User: The target is an SH3b domain-containing protein from Pseudomonadota: MSRFSRLPALLLAFALAWMALPSASAAPQRQMVSAAVGTLNMRTGPGQRYESHWTVSKGYPFRVIGRKGSWLHVSDFENDKAWIYRPMTNKTPHHVVKAKAVVLRRSPNARSPVVRRAAYGDVLRTLQRRGDWVKVTHEGGGTGWVARRLVWGW

The starting binder is a nanobody: DVQLVESGGGLVQPGGSLRLSCAASGRTSSILLMGWFRQAPGKEREFIGAINWNDGNTYYAVSEKGRFTISRDNSKNTLYLQMNSLRPEDTAVYYCAAITGYKGNPYSDNYNYWGQGTLVTVSS

Structure prediction before any mutation:
Amino acid sequence: MSRFSRLPALLLAFALAWMALPSASAAPQRQMVSAAVGTLNMRTGPGQRYESHWTVSKGYPFRVIGRKGSWLHVSDFENDKAWIYRPMTNKTPHHVVKAKAVVLRRSPNARSPVVRRAAYGDVLRTLQRRGDWVKVTHEGGGTGWVARRLVWGW
Amino acid sequence: DVQLVESGGGLVQPGGSLRLSCAASGRTSSILLMGWFRQAPGKEREFIGAINWNDGNTYYAVSEKGRFTISRDNSKNTLYLQMNSLRPEDTAVYYCAAITGYKGNPYSDNYNYWGQGTLVTVSS
Repeated sequence: MSRFSRLPALLLAFALAWMALPSASAAPQRQMVSAAVGTLNMRTGPGQRYESHWTVSKGYPFRVIGRKGSWLHVSDFENDKAWIYRPMTNKTPHHVVKAKAVVLRRSPNARSPVVRRAAYGDVLRTLQRRGDWVKVTHEGGGTGWVARRLVWGW
Repeated sequence: DVQLVESGGGLVQPGGSLRLSCAASGRTSSILLMGWFRQAPGKEREFIGAINWNDGNTYYAVSEKGRFTISRDNSKNTLYLQMNSLRPEDTAVYYCAAITGYKGNPYSDNYNYWGQGTLVTVSS
């Protein structure tokens, strides 16, 4: 007469075991870094012995998703994941153009005159954020406002 | 934009050596990666290797056996390919290419700029 009382206990134990598992490897709150050097390798692992399938230039922004020693596990605006050497990064904020083409405008509104065009993958140094707009400087010259939805970074 | 001009091609005997040059001009400050490719008659274009323009780090095709060396001279905006122990199967048009911008894959076929090519013929 005790067979039915054991089934609920086994199900509860299984459920509690799943609920009791801690969220392992949760990354810290969204931390961003930029490449501080002229060339930075995006490696397959945390060490110089690991291959690099991508290279990026100074200012390129990353989201930090983990860390092992002096190596950051990161993702970029194309959702490529890699390991980068933390001493070759800094906290200078940048955005990358994720839309096919964008314009930088004199003021933070869609009717303001165009200052400059920027292309997919261009890296822009962030100067100021205002609502749905960010003020940026393009390396090739020109400072202006771009719609936040068209860029990725901080 | 960027213009690329290869030179140094010609006729060479098997076992010989040849050094190719690629002069870059225009907006050379935008160059991220420079690479060498070749295309033999009737064959698809083949990646040889690349160099990171800022730090000189090199990348070679998996099939490369160490006969070819890529280098650069940034003061002259020139890429080099040193080819040693040449064989008849190395006969091809050799191309210089560049990736510009902020992110690049050195092993890709999707380079932004290409030279016109220089013919290398390995024959006795």

Where do they meet?

Advisor: Mostly along the target's strands. In the binder's CDR3 loop, Y102 and G104 form backbone hydrogen bonds with target S57 and T55. Binder K103 lies against target W54, V56 and Y60 and forms salt bridges with D76, E78 and D80, while CDR2 covers target G38, T39 and N41. Numbering runs sequentially along each chain, without an antibody scheme. All structures and outcomes here are computed, not measured.

User: If the binder takes N to R at position 105 and Y to R at position 107, which way does binding move?

Advisor: Downward, by prediction. Binder N105 rests on target W54, and Y107 grazes target S52. The new design docks differently, with R105 forming a salt bridge to target D122 but also approaching the like-charged R116. Neither swap is kept.

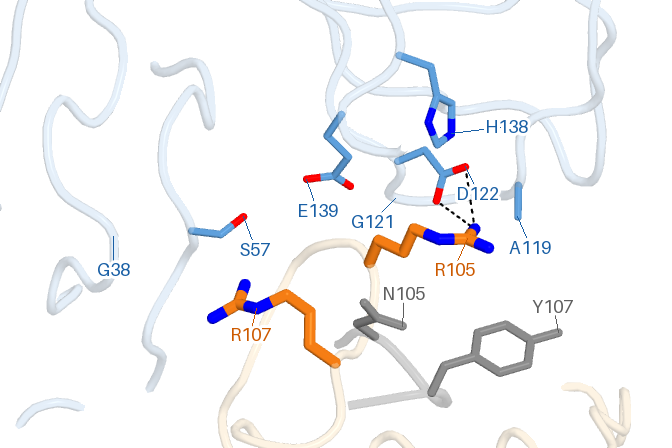
N to R at position 105 and Y to R at position 107 near target S57, D122 and E139, with the old binder laid onto the new pose, old side chains gray, new ones orange and target residues blue. Here and below, any dashes link polar atoms that lie close in one sampled model; the discussion ignores those that don't recur across predictions.

User: Does P to Q at position 106 gain or lose affinity?

Advisor: It loses a great deal of predicted affinity. Binder P106 only brushes target H53, yet glutamine leaves no reliable docking. Proline's rigid ring may hold CDR3 in shape.

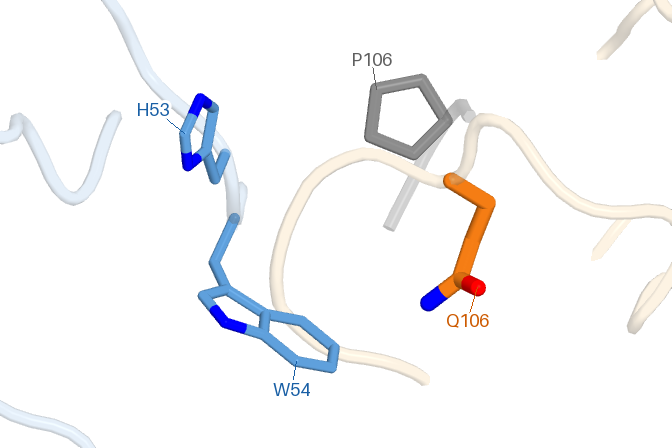
P to Q at position 106, laid onto the earlier pose near target H53 and W54.

User: I'm thinking about N to S at position 54 with N to R at position 105. Worth it?

Advisor: Probably not; binding is predicted to fall sharply. Binder S54 keeps a hydrogen bond to target T39 but drops the one to G38, and R105 still lies on target W54. Despite new contacts elsewhere, binder L32, N52 and D55 lose their packing on target T55 or T39. The two swaps cannot be separated here.

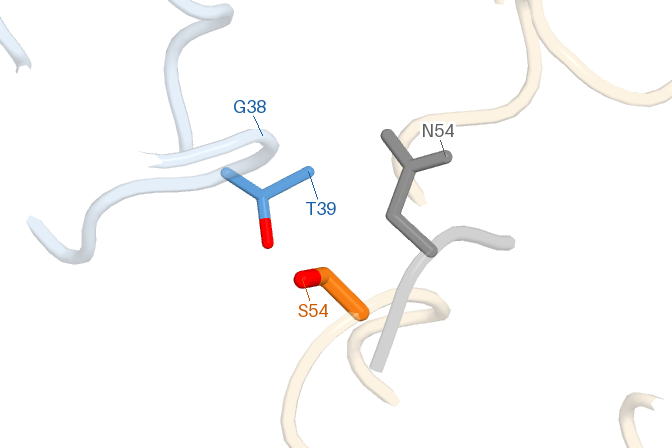
N to S at position 54, beside target G38 and T39.

User: Do D to H at position 55 and G to W at position 104 reduce affinity?

Advisor: Yes, predicted affinity drops steeply. Binder D55 sits against target T39, and G104 pairs with the backbone of target T55; afterward, no convincing complex emerges. Tryptophan may crowd that pairing, though histidine could also contribute.

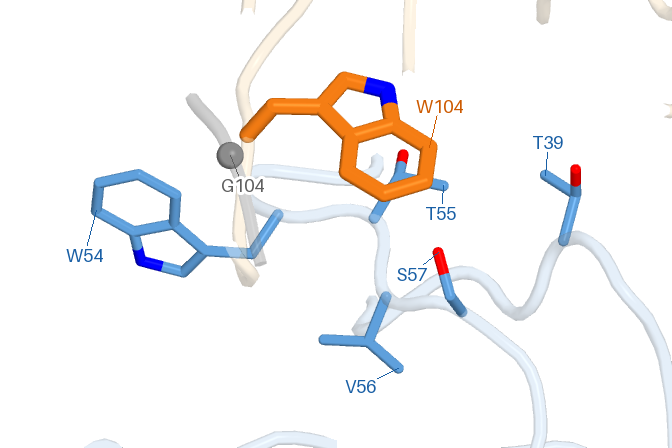
G to W at position 104, with target W54, T55 and V56.

User: Could Y to R at position 107 boost binding on its own?

Advisor: No, modelled binding is much weaker, so the starting binder remains the best design so far. Binder Y107 hardly reaches target S52, which does not explain why arginine leaves the docking uncertain.

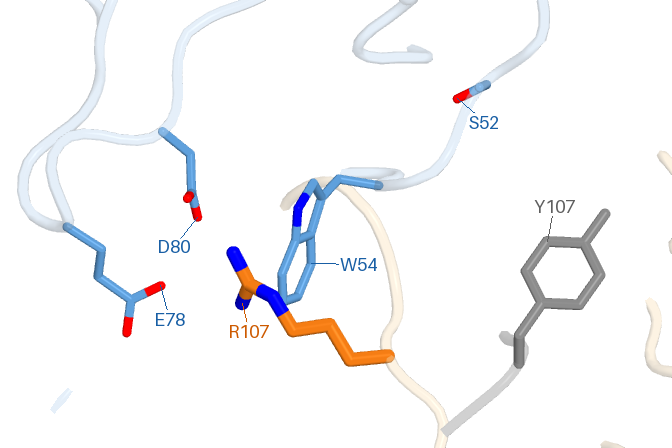
Y to R at position 107, laid onto the earlier pose near target S52, W54 and E78.

User: Suppose it takes N to A at position 52 and N to S at position 54. Where does binding go?

Advisor: Far upward, by prediction, making this the best design so far. Binder A52 stays against target T39 but gives up the hydrogen bond to T55. S54 now only skims target G38 and T39, where asparagine made hydrogen bonds, while binder D55 gains one to T39. Smaller side chains may let CDR2 settle better. Both swaps carry forward and share the credit.

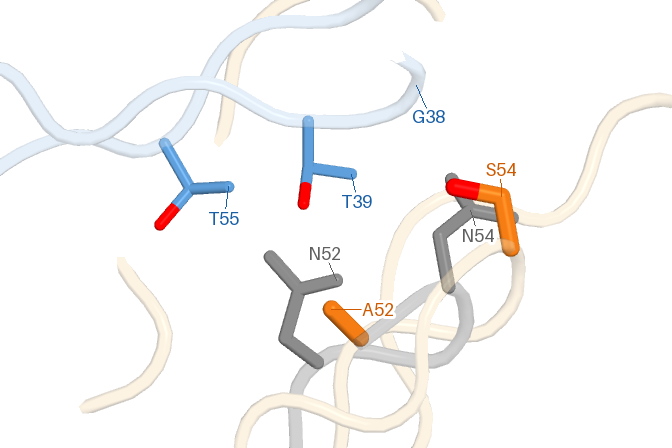
N to A at position 52 and N to S at position 54, with target G38, T39 and T55.

User: From there, do S to P at position 54 and P to D at position 106 gain or lose affinity?

Advisor: They are expected to lose heavily, and the binder finds no dependable placement. Beforehand, S54 lightly touches target G38 and T39, as P106 does target H53 and T55. Adding one proline and removing another may distort both loops.

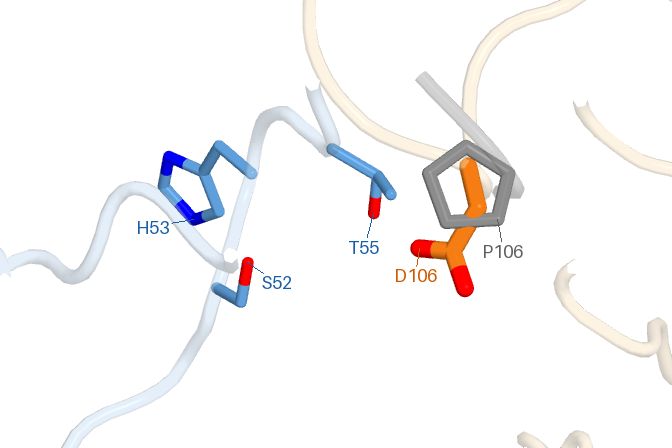
P to D at position 106, laid onto the earlier pose near target S52, H53 and T55.

User: Is A to R at position 52 worth making?

Advisor: Probably not; a large fall is predicted. Arginine keeps alanine's contact with target T39 and adds hydrogen bonds to N41 and T55. But the binder shifts: its L32 leaves target S57, and its D55 and Y59 lose hydrogen bonds to target T39 and T55. The long side chain seems to displace its neighbors.

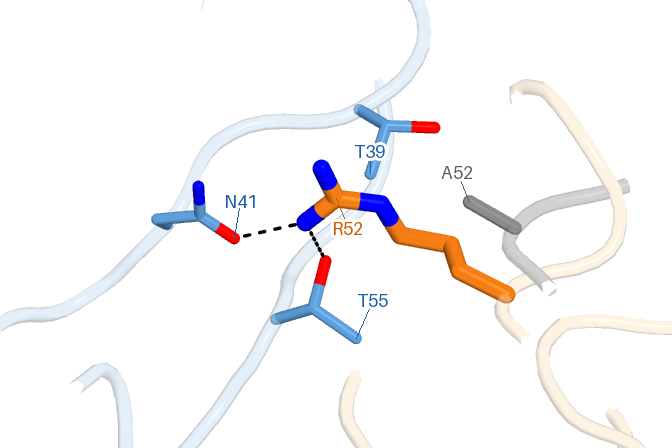
A to R at position 52, with target T39, N41 and T55.

User: Do K to H at position 103 and Y to L at position 107 reduce affinity?

Advisor: Yes, computed affinity falls greatly, with no trustworthy docking. Histidine is shorter than lysine and mostly neutral, so it probably cannot replace the salt bridges to target D76, E78 and D80. Losing binder Y107, near target S52, may also matter.

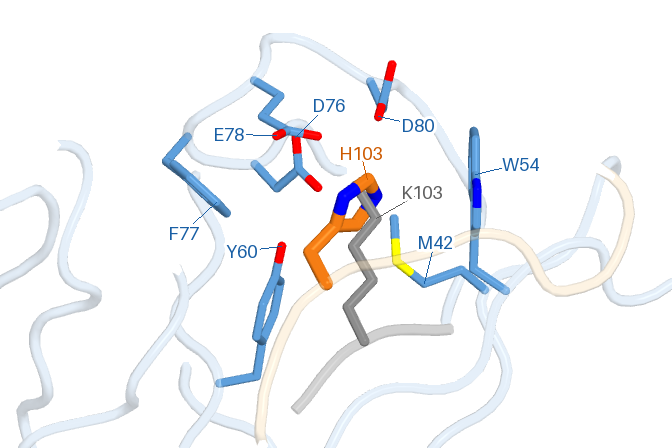
K to H at position 103, among target W54, Y60, D76, E78 and D80.

User: Could A to H at position 52 with Y to T at position 102 boost binding?

Advisor: No, predicted binding falls. Binder H52 adds a hydrogen bond to target T39, and T102 trades target D122 and E139 for Y60 and G121. Meanwhile, binder L32 and L33 lose their packing on target S57 and T55, and Y59 loses its hydrogen bond to T55. This design is set aside.

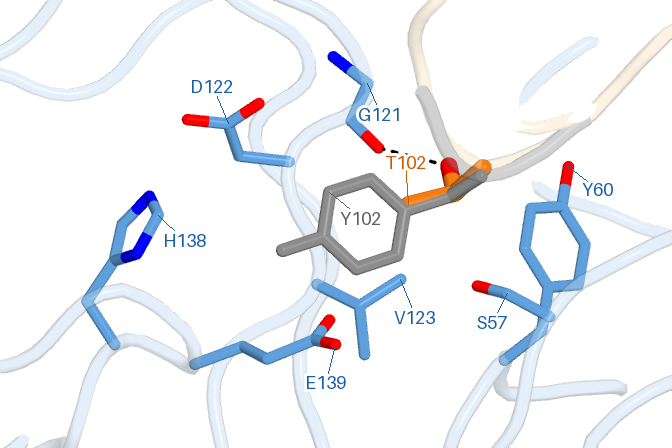
Y to T at position 102, with target S57, Y60, G121 and V123.

User: If the best design so far acquires K to Y at position 103 and G to Q at position 104, which way does binding move?

Advisor: Far downward, according to the prediction, and the complex can no longer be placed with confidence. Tyrosine has no positive charge to offer target D76, E78 and D80. Glutamine adds a side chain where binder G104 meets the backbone of target T55. Either swap could account for the loss.

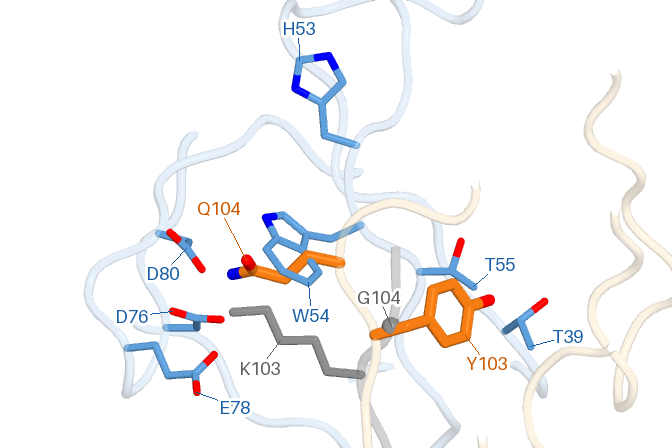
K to Y at position 103 and G to Q at position 104, laid onto the earlier pose near target T55, D76, E78 and D80.

User: Does D to E at position 55 gain or lose affinity?

Advisor: It loses predicted affinity. Binder D55 hydrogen-bonds to both the backbone and side chain of target T39. Glutamate still touches T39 but bonds to the G38 backbone instead. The charge is unchanged, so length is the likely problem: one extra carbon may carry the acidic group past its partners on T39.

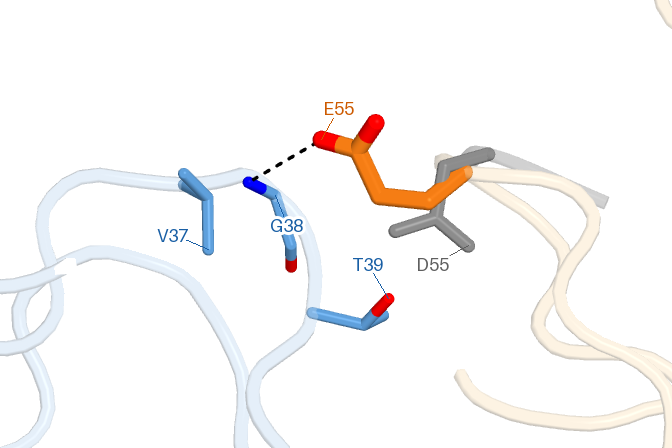
D to E at position 55, beside target V37, G38 and T39.

User: I'm considering Y to I at position 59. Worth it?

Advisor: Probably not; binding is expected to weaken greatly. Binder Y59 leans on target N41 and hydrogen-bonds to both N41 and T55, whereas isoleucine makes no lasting contact with the target. It lacks tyrosine's hydroxyl group and is probably too short to reach this polar surface.

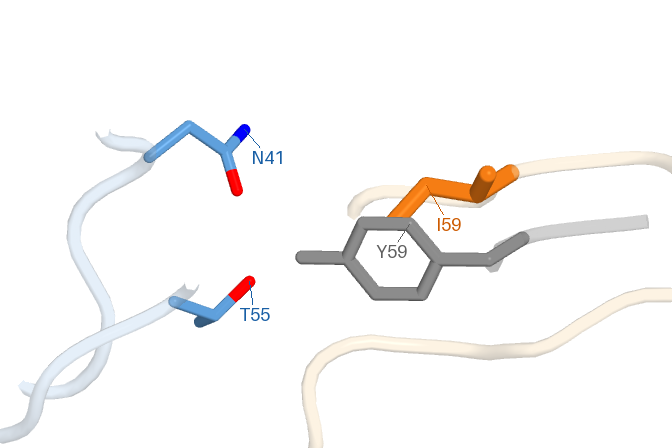
Y to I at position 59, with target N41 and T55.

User: Does Y to T at position 102, by itself, reduce affinity?

Advisor: No, predicted affinity rises, and this becomes the best design so far. Both residues pair with the backbone of target S57 and touch V123. Threonine gives up tyrosine's contact with target D122 and its hydrogen bond to E139, but rests on Y60 and bonds to the G121 backbone. A short side chain with a hydroxyl seems to fit this spot better. The earlier loss, when this swap came with histidine at position 52, therefore points to the histidine.

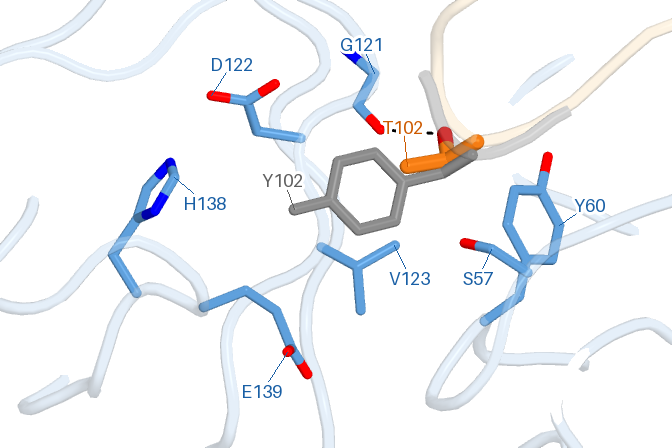
Y to T at position 102, among target S57, Y60, G121, D122, V123 and E139.

User: Building on that, could G to N at position 104 and N to R at position 105 boost binding?

Advisor: No, modelled binding drops sharply, and the docking becomes unreliable. Before the swaps, binder G104 pairs with target T55 and binder N105 lies on target W54. Glycine allows backbone angles that other residues resist, which this stretch of CDR3 may need, but the arginine could be just as responsible.

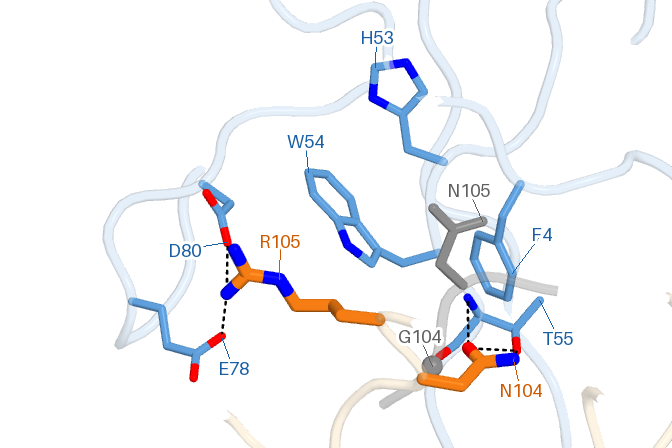
G to N at position 104 and N to R at position 105, near target H53, W54 and T55.

User: Suppose the only swap is N to H at position 105. Which direction does binding take?

Advisor: Steeply downward, by prediction. Histidine keeps asparagine's contact with target W54 and adds one with H53, while binder T102 gains packing against target S57. These contacts do not explain the loss, and they show that touching more of the target need not make a better design.

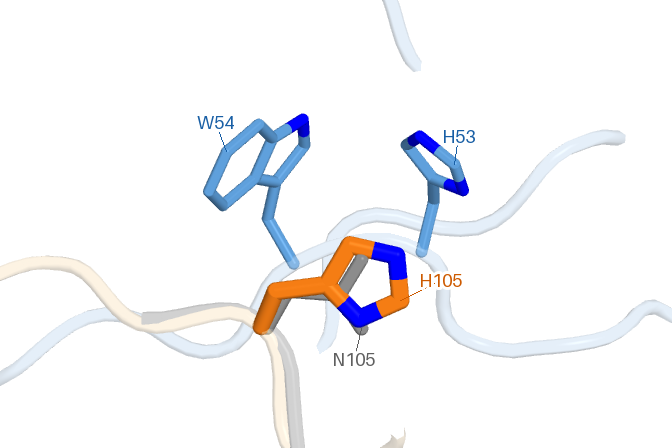
N to H at position 105, beside target H53 and W54.

User: Does the design with S to F at position 29 and T to Y at position 102 gain or lose affinity?

Advisor: It loses computed affinity. Position 29, in the binder's CDR1, has no consistent contact with the target as either residue. Binder Y102 returns to target D122 and E139, giving up threonine's contacts with Y60 and G121. That undoes the earlier gain and probably explains the fall, though an effect of phenylalanine cannot be excluded.

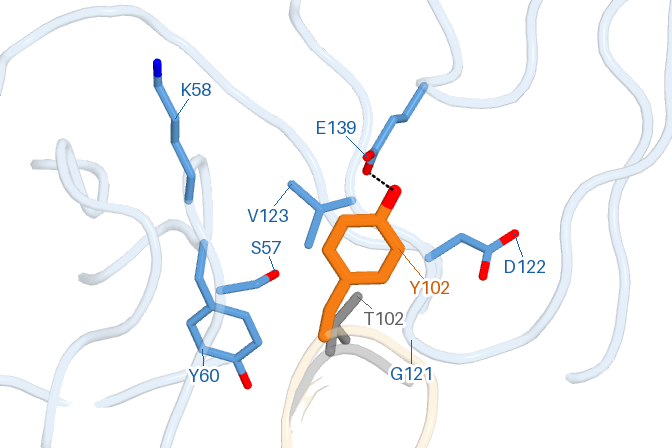
T to Y at position 102, with target Y60, G121, D122 and E139.

User: What about K to V at position 103? Is it worth making?

Advisor: Probably not; a large loss of binding is predicted, with no credible complex. Lysine's long carbon chain lies along target W54, V56 and Y60, and its charged tip meets D76, E78 and D80. Valine is short and uncharged, so it presumably can fill neither role. Because this swap comes alone, it ties the loss directly to position 103.

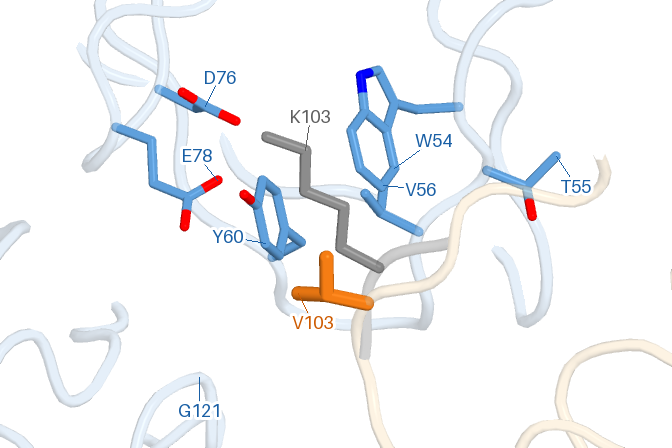
K to V at position 103, among target W54, V56, Y60, D76 and E78.

User: Which design is best overall?

Advisor: The one carrying N to A at position 52, N to S at position 54 and Y to T at position 102. It is predicted to bind far better than the starting nanobody, and its interface is modelled with confidence.

Its sequence is: DVQLVESGGGLVQPGGSLRLSCAASGRTSSILLMGWFRQAPGKEREFIGAIAWSDGNTYYAVSEKGRFTISRDNSKNTLYLQMNSLRPEDTAVYYCAAITGTKGNPYSDNYNYWGQGTLVTVSS

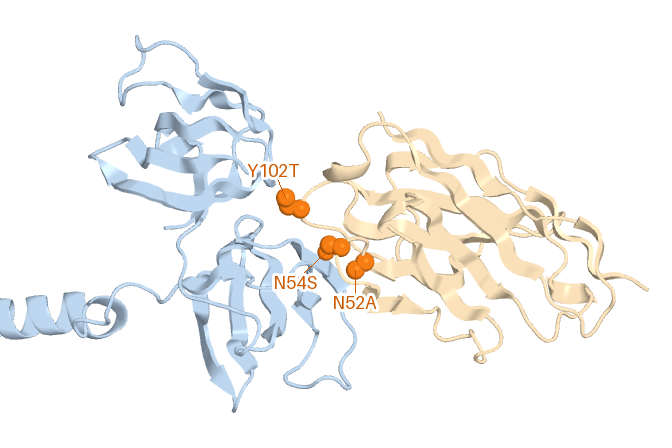
The whole final complex, with the target pale blue, the binder pale orange and the side chains that differ from the start as orange spheres.

User: So what does this target want from a binder?

Advisor: The predictions favor a CDR3 that pairs its backbone with target T55 and S57 and places lysine at position 103, across the aromatic patch and into the acidic cluster of D76, E78 and D80. Beside it, they prefer threonine to tyrosine at binder position 102. Glycine at 104 looks worth keeping, though it is only ever replaced alongside another swap.

On the CDR2 side, they favor small residues at binder positions 52 and 54 together, aspartate at 55 to bond with target T39, and tyrosine at 59 to reach target N41 and T55.

They disfavor bulky side chains at binder position 52, even ones that add hydrogen bonds, as well as any loss of positive charge at 103 and histidine at 105. Binder P106 and Y107 are also best left alone: they make little contact with the target, yet every design that replaces either is predicted to bind worse.